Editing a minibinder against thymidylate kinase

The target is thymidylate kinase from Actinoplanes regularis.

Target sequence: MPKSSAMATPARGPIRIAVSGIDGSGKTELCQRIAEYVRVAGRNAHIVGNLPRAYRQPVTAVVDLADPRLSSFFFNYAKLHHDDAGRARSAFTPRFVDYVMALEEVRIHHEAMAIAAESDVVVHDRHELDRRVHALRAGCNPDDLNLVFDQIPAPDLSVLLDLPARTALERITRRGTRGYDENEADLTTNRCVYLDLVRDRPQVTVVDARPAAAVVFNTVAPLVTTLLTLRHLEQVR

Starting binder: GFEEDFKLLVKLFKEYFRQGGKDNAELQRQIFRTMNRILQYYLKEKNPERKKLYSDVWDTFVNTPDPEALDKFL

All structures and outcomes here are computed predictions, and none has been measured.

1. Q: Are Q28H, Y42L, K51I and T64S together likely to harm the starting design's binding? Binder Gln28 hydrogen-bonds to the target's Thr93 and Arg95 and touches Phe96; the other positions make no lasting contact.

A: No, they are predicted to help, and this candidate becomes the reference. The binder shifts, with His28 keeping the bond to the target's Arg95 and lying against Phe96 and Tyr99. Binder Leu42 and Ile51 both reach the target's Leu70, while Ser64 stays uninvolved. Added nonpolar contact may explain the gain.

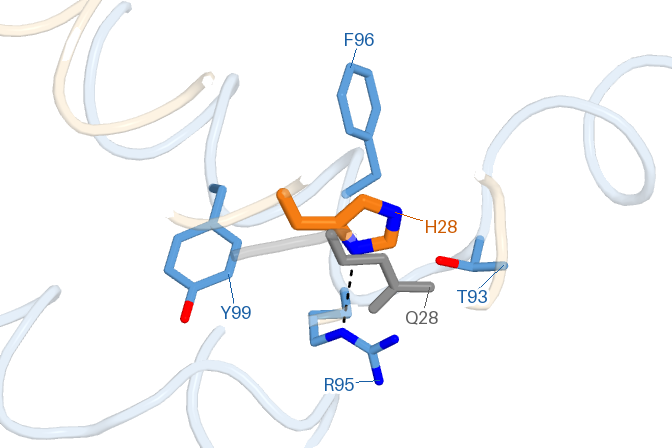
Q28H beside target Thr93, Arg95, Phe96 and Tyr99, with the old side chain gray, the new one orange and target residues blue. Here and below, any dashes link polar atoms that lie close in one sampled model; the text counts only contacts that most of the models share.

2. Q: With N36H, L43R and N47D, would the complex be more or less stable? Binder Asn36 touches the target's Leu103 and hydrogen-bonds to Gln151, Leu43 meets target Arg107, and Asn47 has no regular partner.

A: About equally stable in the model, so the reference stays. His36 keeps target Leu103 but loses the hydrogen bond, Arg43 makes only glancing contact, and Asp47 finds no partner. The lost contacts seem to matter little.

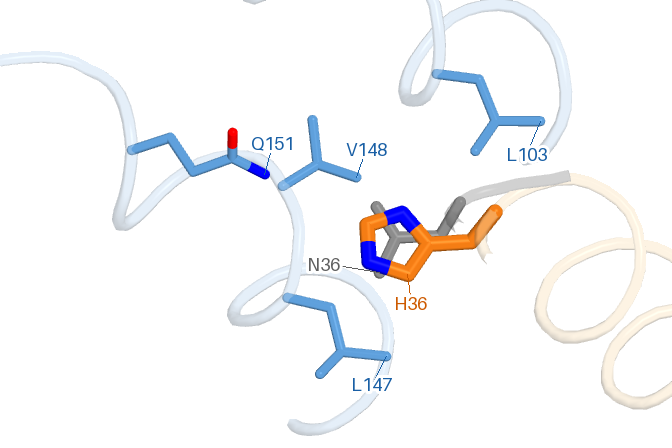
N36H beside target Leu103, Leu147, Val148 and Gln151.

3. Q: Does a candidate with I31T, F32Y, Q40M and Y54F lose or gain affinity? Binder Phe32 sits among the target's Tyr99, Leu103, Asp144 and Val148. Ile31 touches target Phe96, Gln40 hydrogen-bonds to target Gln151, and Tyr54 meets target Leu70.

A: It loses a great deal of predicted affinity. Tyr32 bonds to the target's Asp144 backbone but leaves Leu103. Thr31 keeps its partner, Met40 moves to target Val106, and Phe54 only grazes target Phe73. Polar groups at 31 and 32 may suit their greasy surroundings poorly.

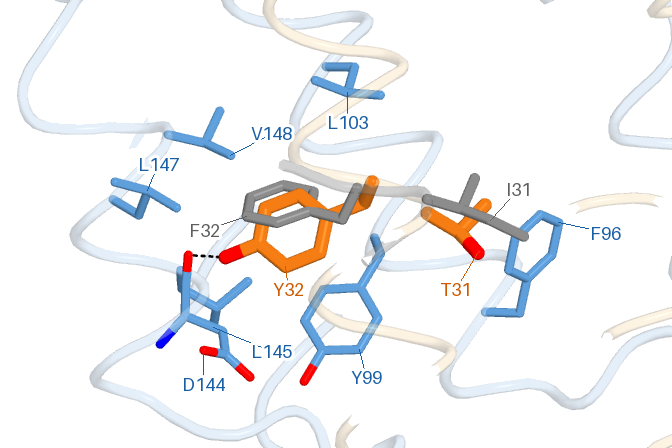
F32Y and I31T among target Phe96, Tyr99, Leu103, Asp144 and Val148.

4. Q: True or false: L43R with F61Y would favor binding. Binder Leu43 touches the target's Arg107, and Phe61 rests against target Phe92 and Phe96.

A: False; the pair is predicted to disfavor it. Arg43 reaches the target's His110 and Gln151, but Tyr61 loses target Phe96. Since L43R also appears in the neutral candidate 2, the added hydroxyl at 61 is the likelier problem.

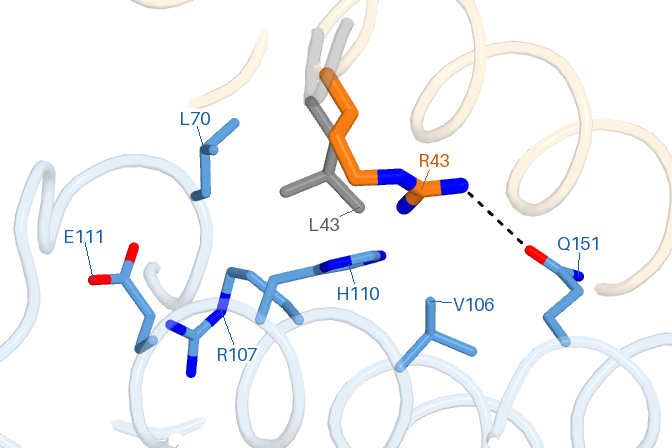
L43R near target Arg107, His110 and Gln151.

5. Q: Are L39I, I51T and F61L likely to harm binding? Binder Leu39 touches the target's Leu103, Ile51 meets target Arg69 and Leu70, and Phe61 lies against target Phe92 and Phe96.

A: Yes, the predicted harm is large. Ile39 keeps its partner, but Thr51 retains only target Leu70 and Leu61 just brushes target Phe92. The smaller side chains probably leave these surfaces poorly covered.

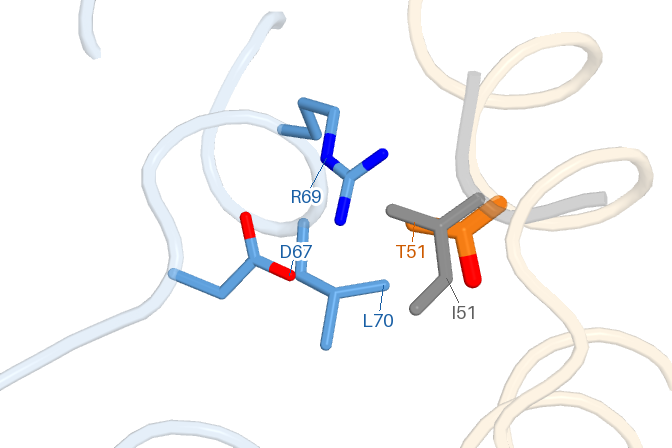
I51T beside target Asp67, Arg69 and Leu70.

6. Q: With L43K and Y54F, would the complex be more or less stable? Binder Leu43 touches the target's Arg107, and Tyr54 touches target Leu70.

A: More stable, by prediction, and this becomes the reference. Lys43 lies against the target's Asp64, while Phe54 contacts target Leu70 and Phe74. Lysine may suit an acidic neighbor, and phenylalanine a nonpolar patch. Y54F also appears in candidate 3, whose loss probably comes from its other edits.

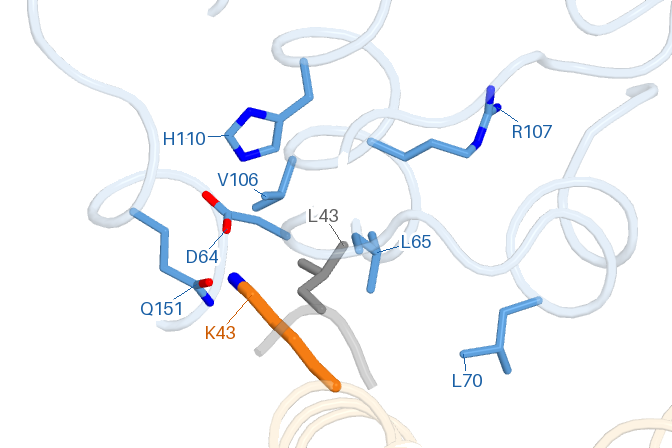
L43K near target Asp64, Leu65 and Arg107.

7. Q: Does a candidate with Y16N, R29Y and K52W lose or gain affinity? Binder Tyr16 bonds to the target's Ala91 backbone and touches Phe92 and Phe96. Arg29 forms a salt bridge with target Asp144 and meets Tyr99 and Asn141, while Lys52 skims target Arg69.

A: Predicted affinity falls sharply. The model cannot place this binder reliably, so its new contacts are unknown. Removing both an aromatic anchor and a charge pair is a plausible cause.

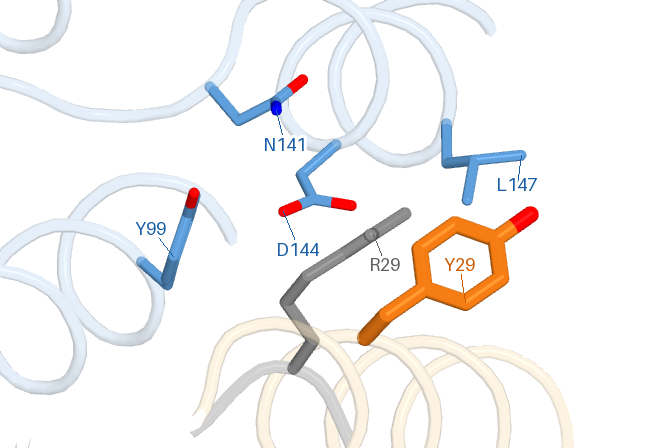
R29Y with target Tyr99, Asn141, Asp144 and Leu147.

8. Q: True or false: L42Y with I51K would favor binding. Binder Leu42 now has no consistent partner, and Ile51 touches the target's Asp67 and Leu70.

A: False; predicted binding is much weaker. The binder moves, with Tyr42 hydrogen-bonding to target Glu111 and Lys51 to target His110, while binder His28 loses some contacts. These edits reverse part of candidate 1, suggesting that nonpolar character helps at one or both positions.

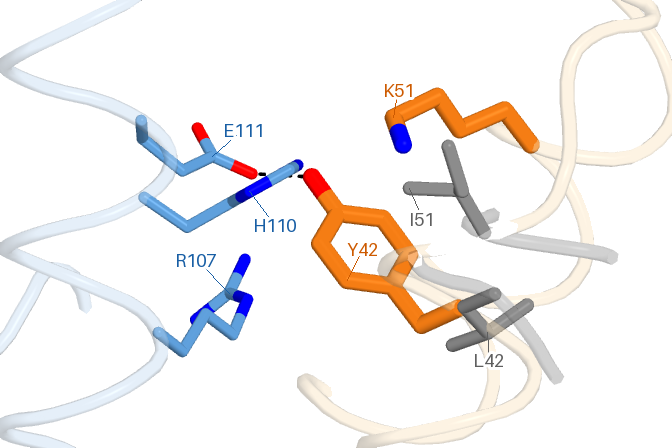
L42Y and I51K near target Arg107, His110 and Glu111, with the old binder laid onto the new pose.

9. Q: Are D23T and R33N likely to harm binding? Binder Asp23 forms a salt bridge with the target's Arg95, and Arg33 forms one with target Asp144.

A: Yes, severely, according to the prediction. No dependable binding arrangement emerges. Neutral side chains cannot preserve either charge pair, though which loss matters more is unclear.

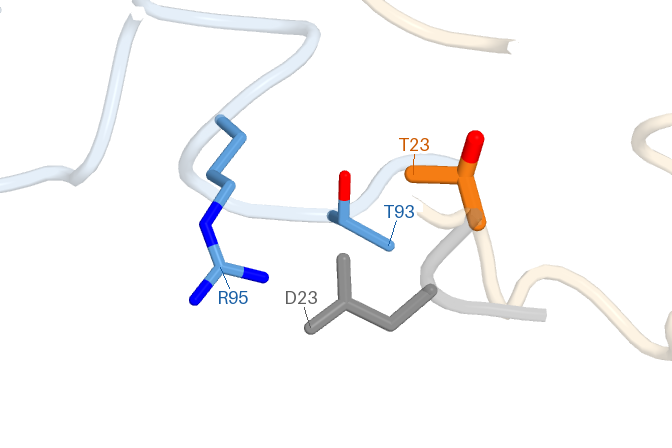
D23T beside target Thr93 and Arg95.

10. Q: With R29K, N36Q, L39Y and V62L, would the complex be more or less stable? Binder Arg29 pairs with the target's Asp144, Asn36 and Leu39 touch target Leu103, and Val62 grazes target Leu80 and Phe92.

A: Far less stable in the model. Gln36 adds target Leu147 and Leu62 meets target Asn76 and Phe92. However, Lys29 loses the salt bridge, and Tyr39 leaves target Leu103 for Leu70. Lysine may lack the reach of arginine, or tyrosine may be too bulky.

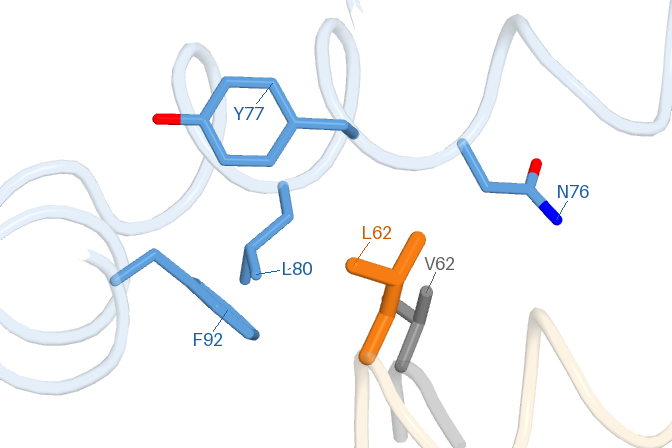
V62L among target Asn76, Tyr77, Leu80 and Phe92.

11. Q: Does a candidate with Y16T, K43R and F61I lose or gain affinity? Binder Tyr16 and Phe61 both touch the target's Phe92 and Phe96, Tyr16 also bonds to target Ala91, and Lys43 meets target Asp64.

A: It is predicted to lose heavily. Thr16 scarcely reaches target Ala91, Ile61 keeps only target Phe92, and Arg43 leaves target Asp64. Short, branched side chains probably cannot replace the rings in this aromatic cluster.

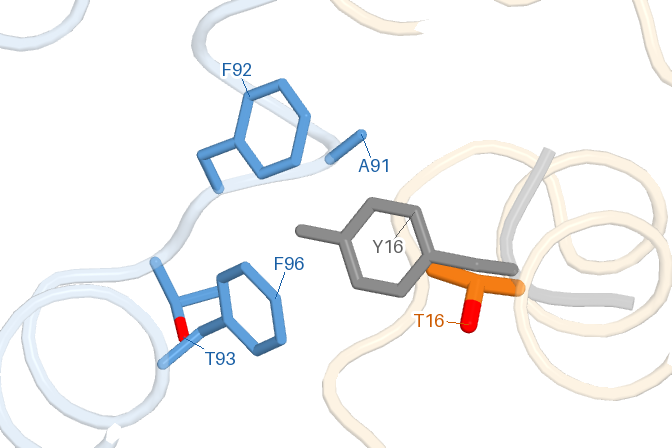
Y16T beside target Ala91, Phe92, Thr93 and Phe96.

12. Q: True or false: G21Q, F32M, M35W and K43R would favor binding. Binder Gly21 skims the target's Ala91 and Thr93, and Phe32 sits among target Tyr99, Leu103, Asp144 and Val148. Met35 touches target Phe74 and Leu103, and Lys43 meets target Asp64.

A: False; they strongly disfavor it in the model. The binder repositions, with Gln21 bonding to target Ser90 and Arg43 to target His110. Met32 loses target Val148, and Trp35 trades target Phe74 for Val100. Reshaping these central side chains may spoil the fit.

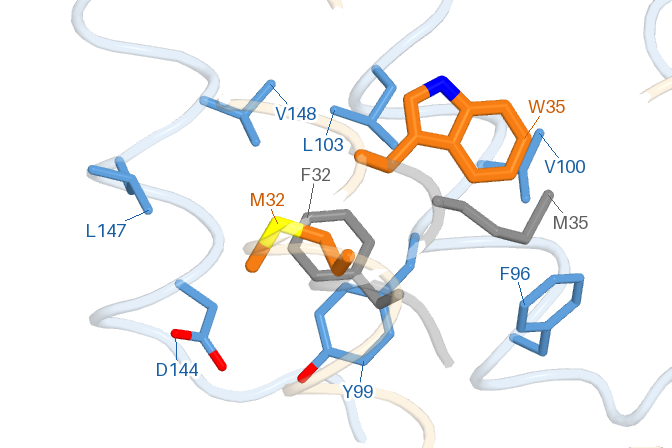
F32M and M35W among target Tyr99, Val100, Leu103, Asp144 and Val148.

13. Q: Are R29E, R33K and M35L likely to harm binding? Binder Arg29 and Arg33 both form salt bridges with the target's Asp144, and Met35 touches target Phe74 and Leu103.

A: Yes, the expected damage is large, and the binder's placement becomes uncertain. Glu29 would put negative charge beside target Asp144, so repulsion is a reasonable suspect.

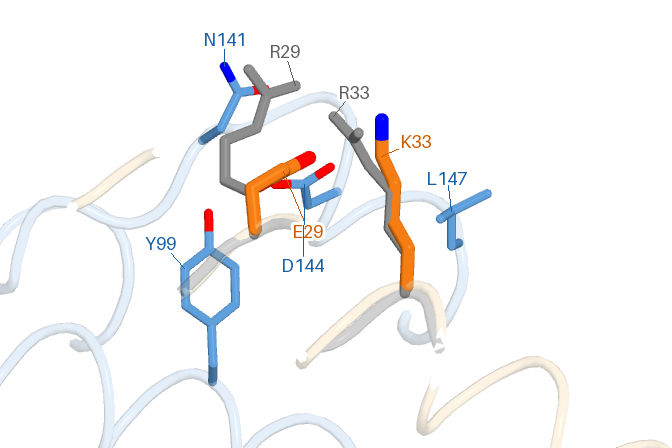
R29E and R33K near target Tyr99, Asn141, Asp144 and Leu147, with the variant laid onto the earlier design's pose.

14. Q: With N36Y, L39I and I51M, would the complex be more or less stable? Binder Asn36 and Leu39 touch the target's Leu103, and Ile51 meets target Asp67 and Leu70.

A: It is modelled as more stable and becomes the reference. Tyr36 covers the target's Leu103, Leu147 and Val148 and hydrogen-bonds to Gln151. Ile39 keeps its partner, while Met51 makes only light contact. Tyrosine plausibly suits this nonpolar patch with a polar edge, though its effect is not isolated. Binder Asp23 loses its salt bridge, which therefore seems dispensable.

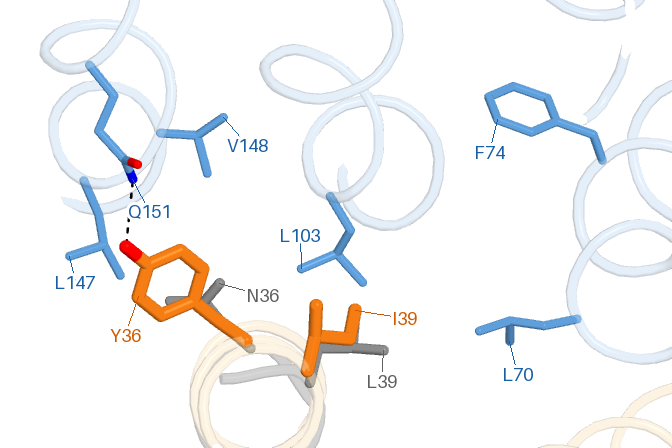
N36Y and L39I near target Leu103, Leu147, Val148 and Gln151.

15. Q: Does a candidate with N24E and F32H lose or gain affinity? Binder Asn24 brushes the target's Arg95, and Phe32 nestles among target Tyr99, Leu103, Asp144 and Val148.

A: It loses much of its predicted affinity. Glu24 remains peripheral, while His32 bonds to the backbone of target Tyr99 and Asp144 but loses Val148. As in candidate 3, new hydrogen bonds seem a poor exchange for phenylalanine's nonpolar fit.

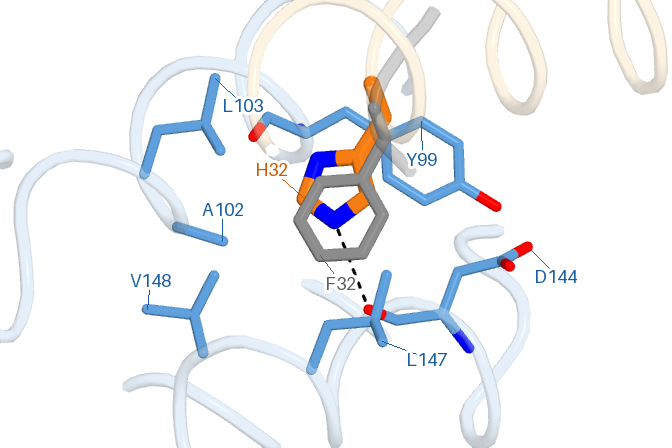
F32H among target Tyr99, Leu103, Asp144 and Val148.

16. Q: True or false: D56F with F61M would favor binding. Binder Asp56 has no stable partner, and Phe61 touches the target's Phe92 and Phe96.

A: False; predicted binding weakens. Phe56 only grazes target Leu70, and Met61 keeps the same partners, so these contacts do not explain the loss. Methionine may fit less snugly than a ring, and binder His28 also loses its hydrogen bond to target Arg95.

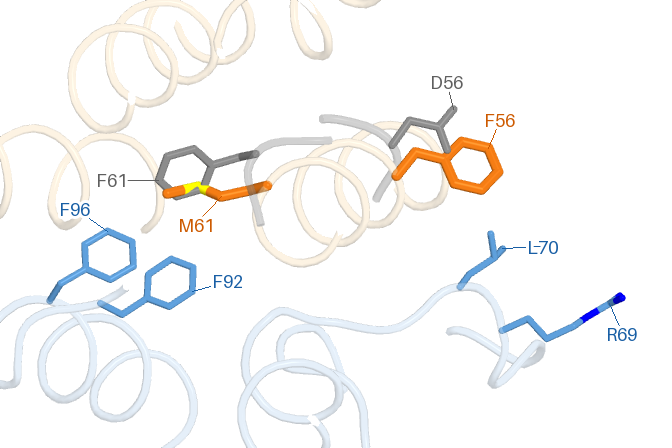
F61M and D56F with target Arg69, Leu70, Phe92 and Phe96.

Candidate 14 is the best overall, predicted to bind far better than the start and with a confidently modelled interface. It carries Q28H, N36Y, L39I, Y42L, L43K, K51M, Y54F and T64S.

Final binder: GFEEDFKLLVKLFKEYFRQGGKDNAELHRQIFRTMYRIIQYLKKEKNPERMKLFSDVWDTFVNSPDPEALDKFL

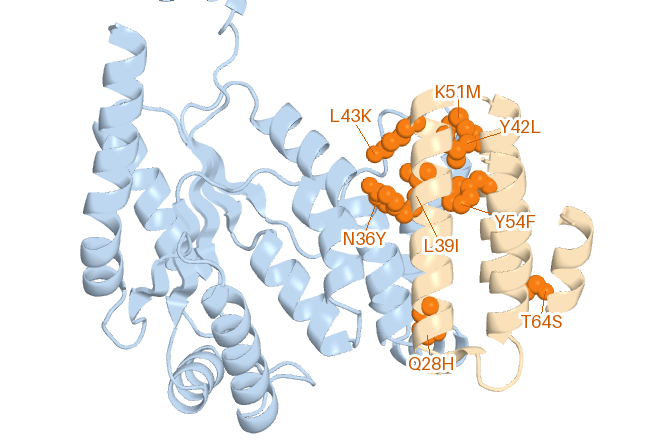
The final complex, with the target pale blue, the binder pale orange and side chains that differ from the start as orange spheres.

For this target, the predictions favor aromatic rings on its nonpolar surfaces. Binder Tyr16 and Phe61 cover target Phe92 and Phe96, and binder Trp58 meets target Phe73, Phe96 and Val100. Binder Phe32, Met35, Tyr36 and Ile39 surround target Leu103, with Tyr36 also bonding to target Gln151. Around this core, the favored binder has arginines at 29 and 33 for target Asp144, His28 by target Arg95, Phe54 against target Leu70, nonpolar side chains at 42 and 51, and lysine at 43.

Because edits come in groups, individual preferences remain inferences. The predictions argue against smaller side chains at binder position 16, any of the tested replacements for Phe32 or Phe61, and neutral or acidic residues facing target Asp144. In these models, extra hydrogen bonds rarely make up for lost nonpolar fit.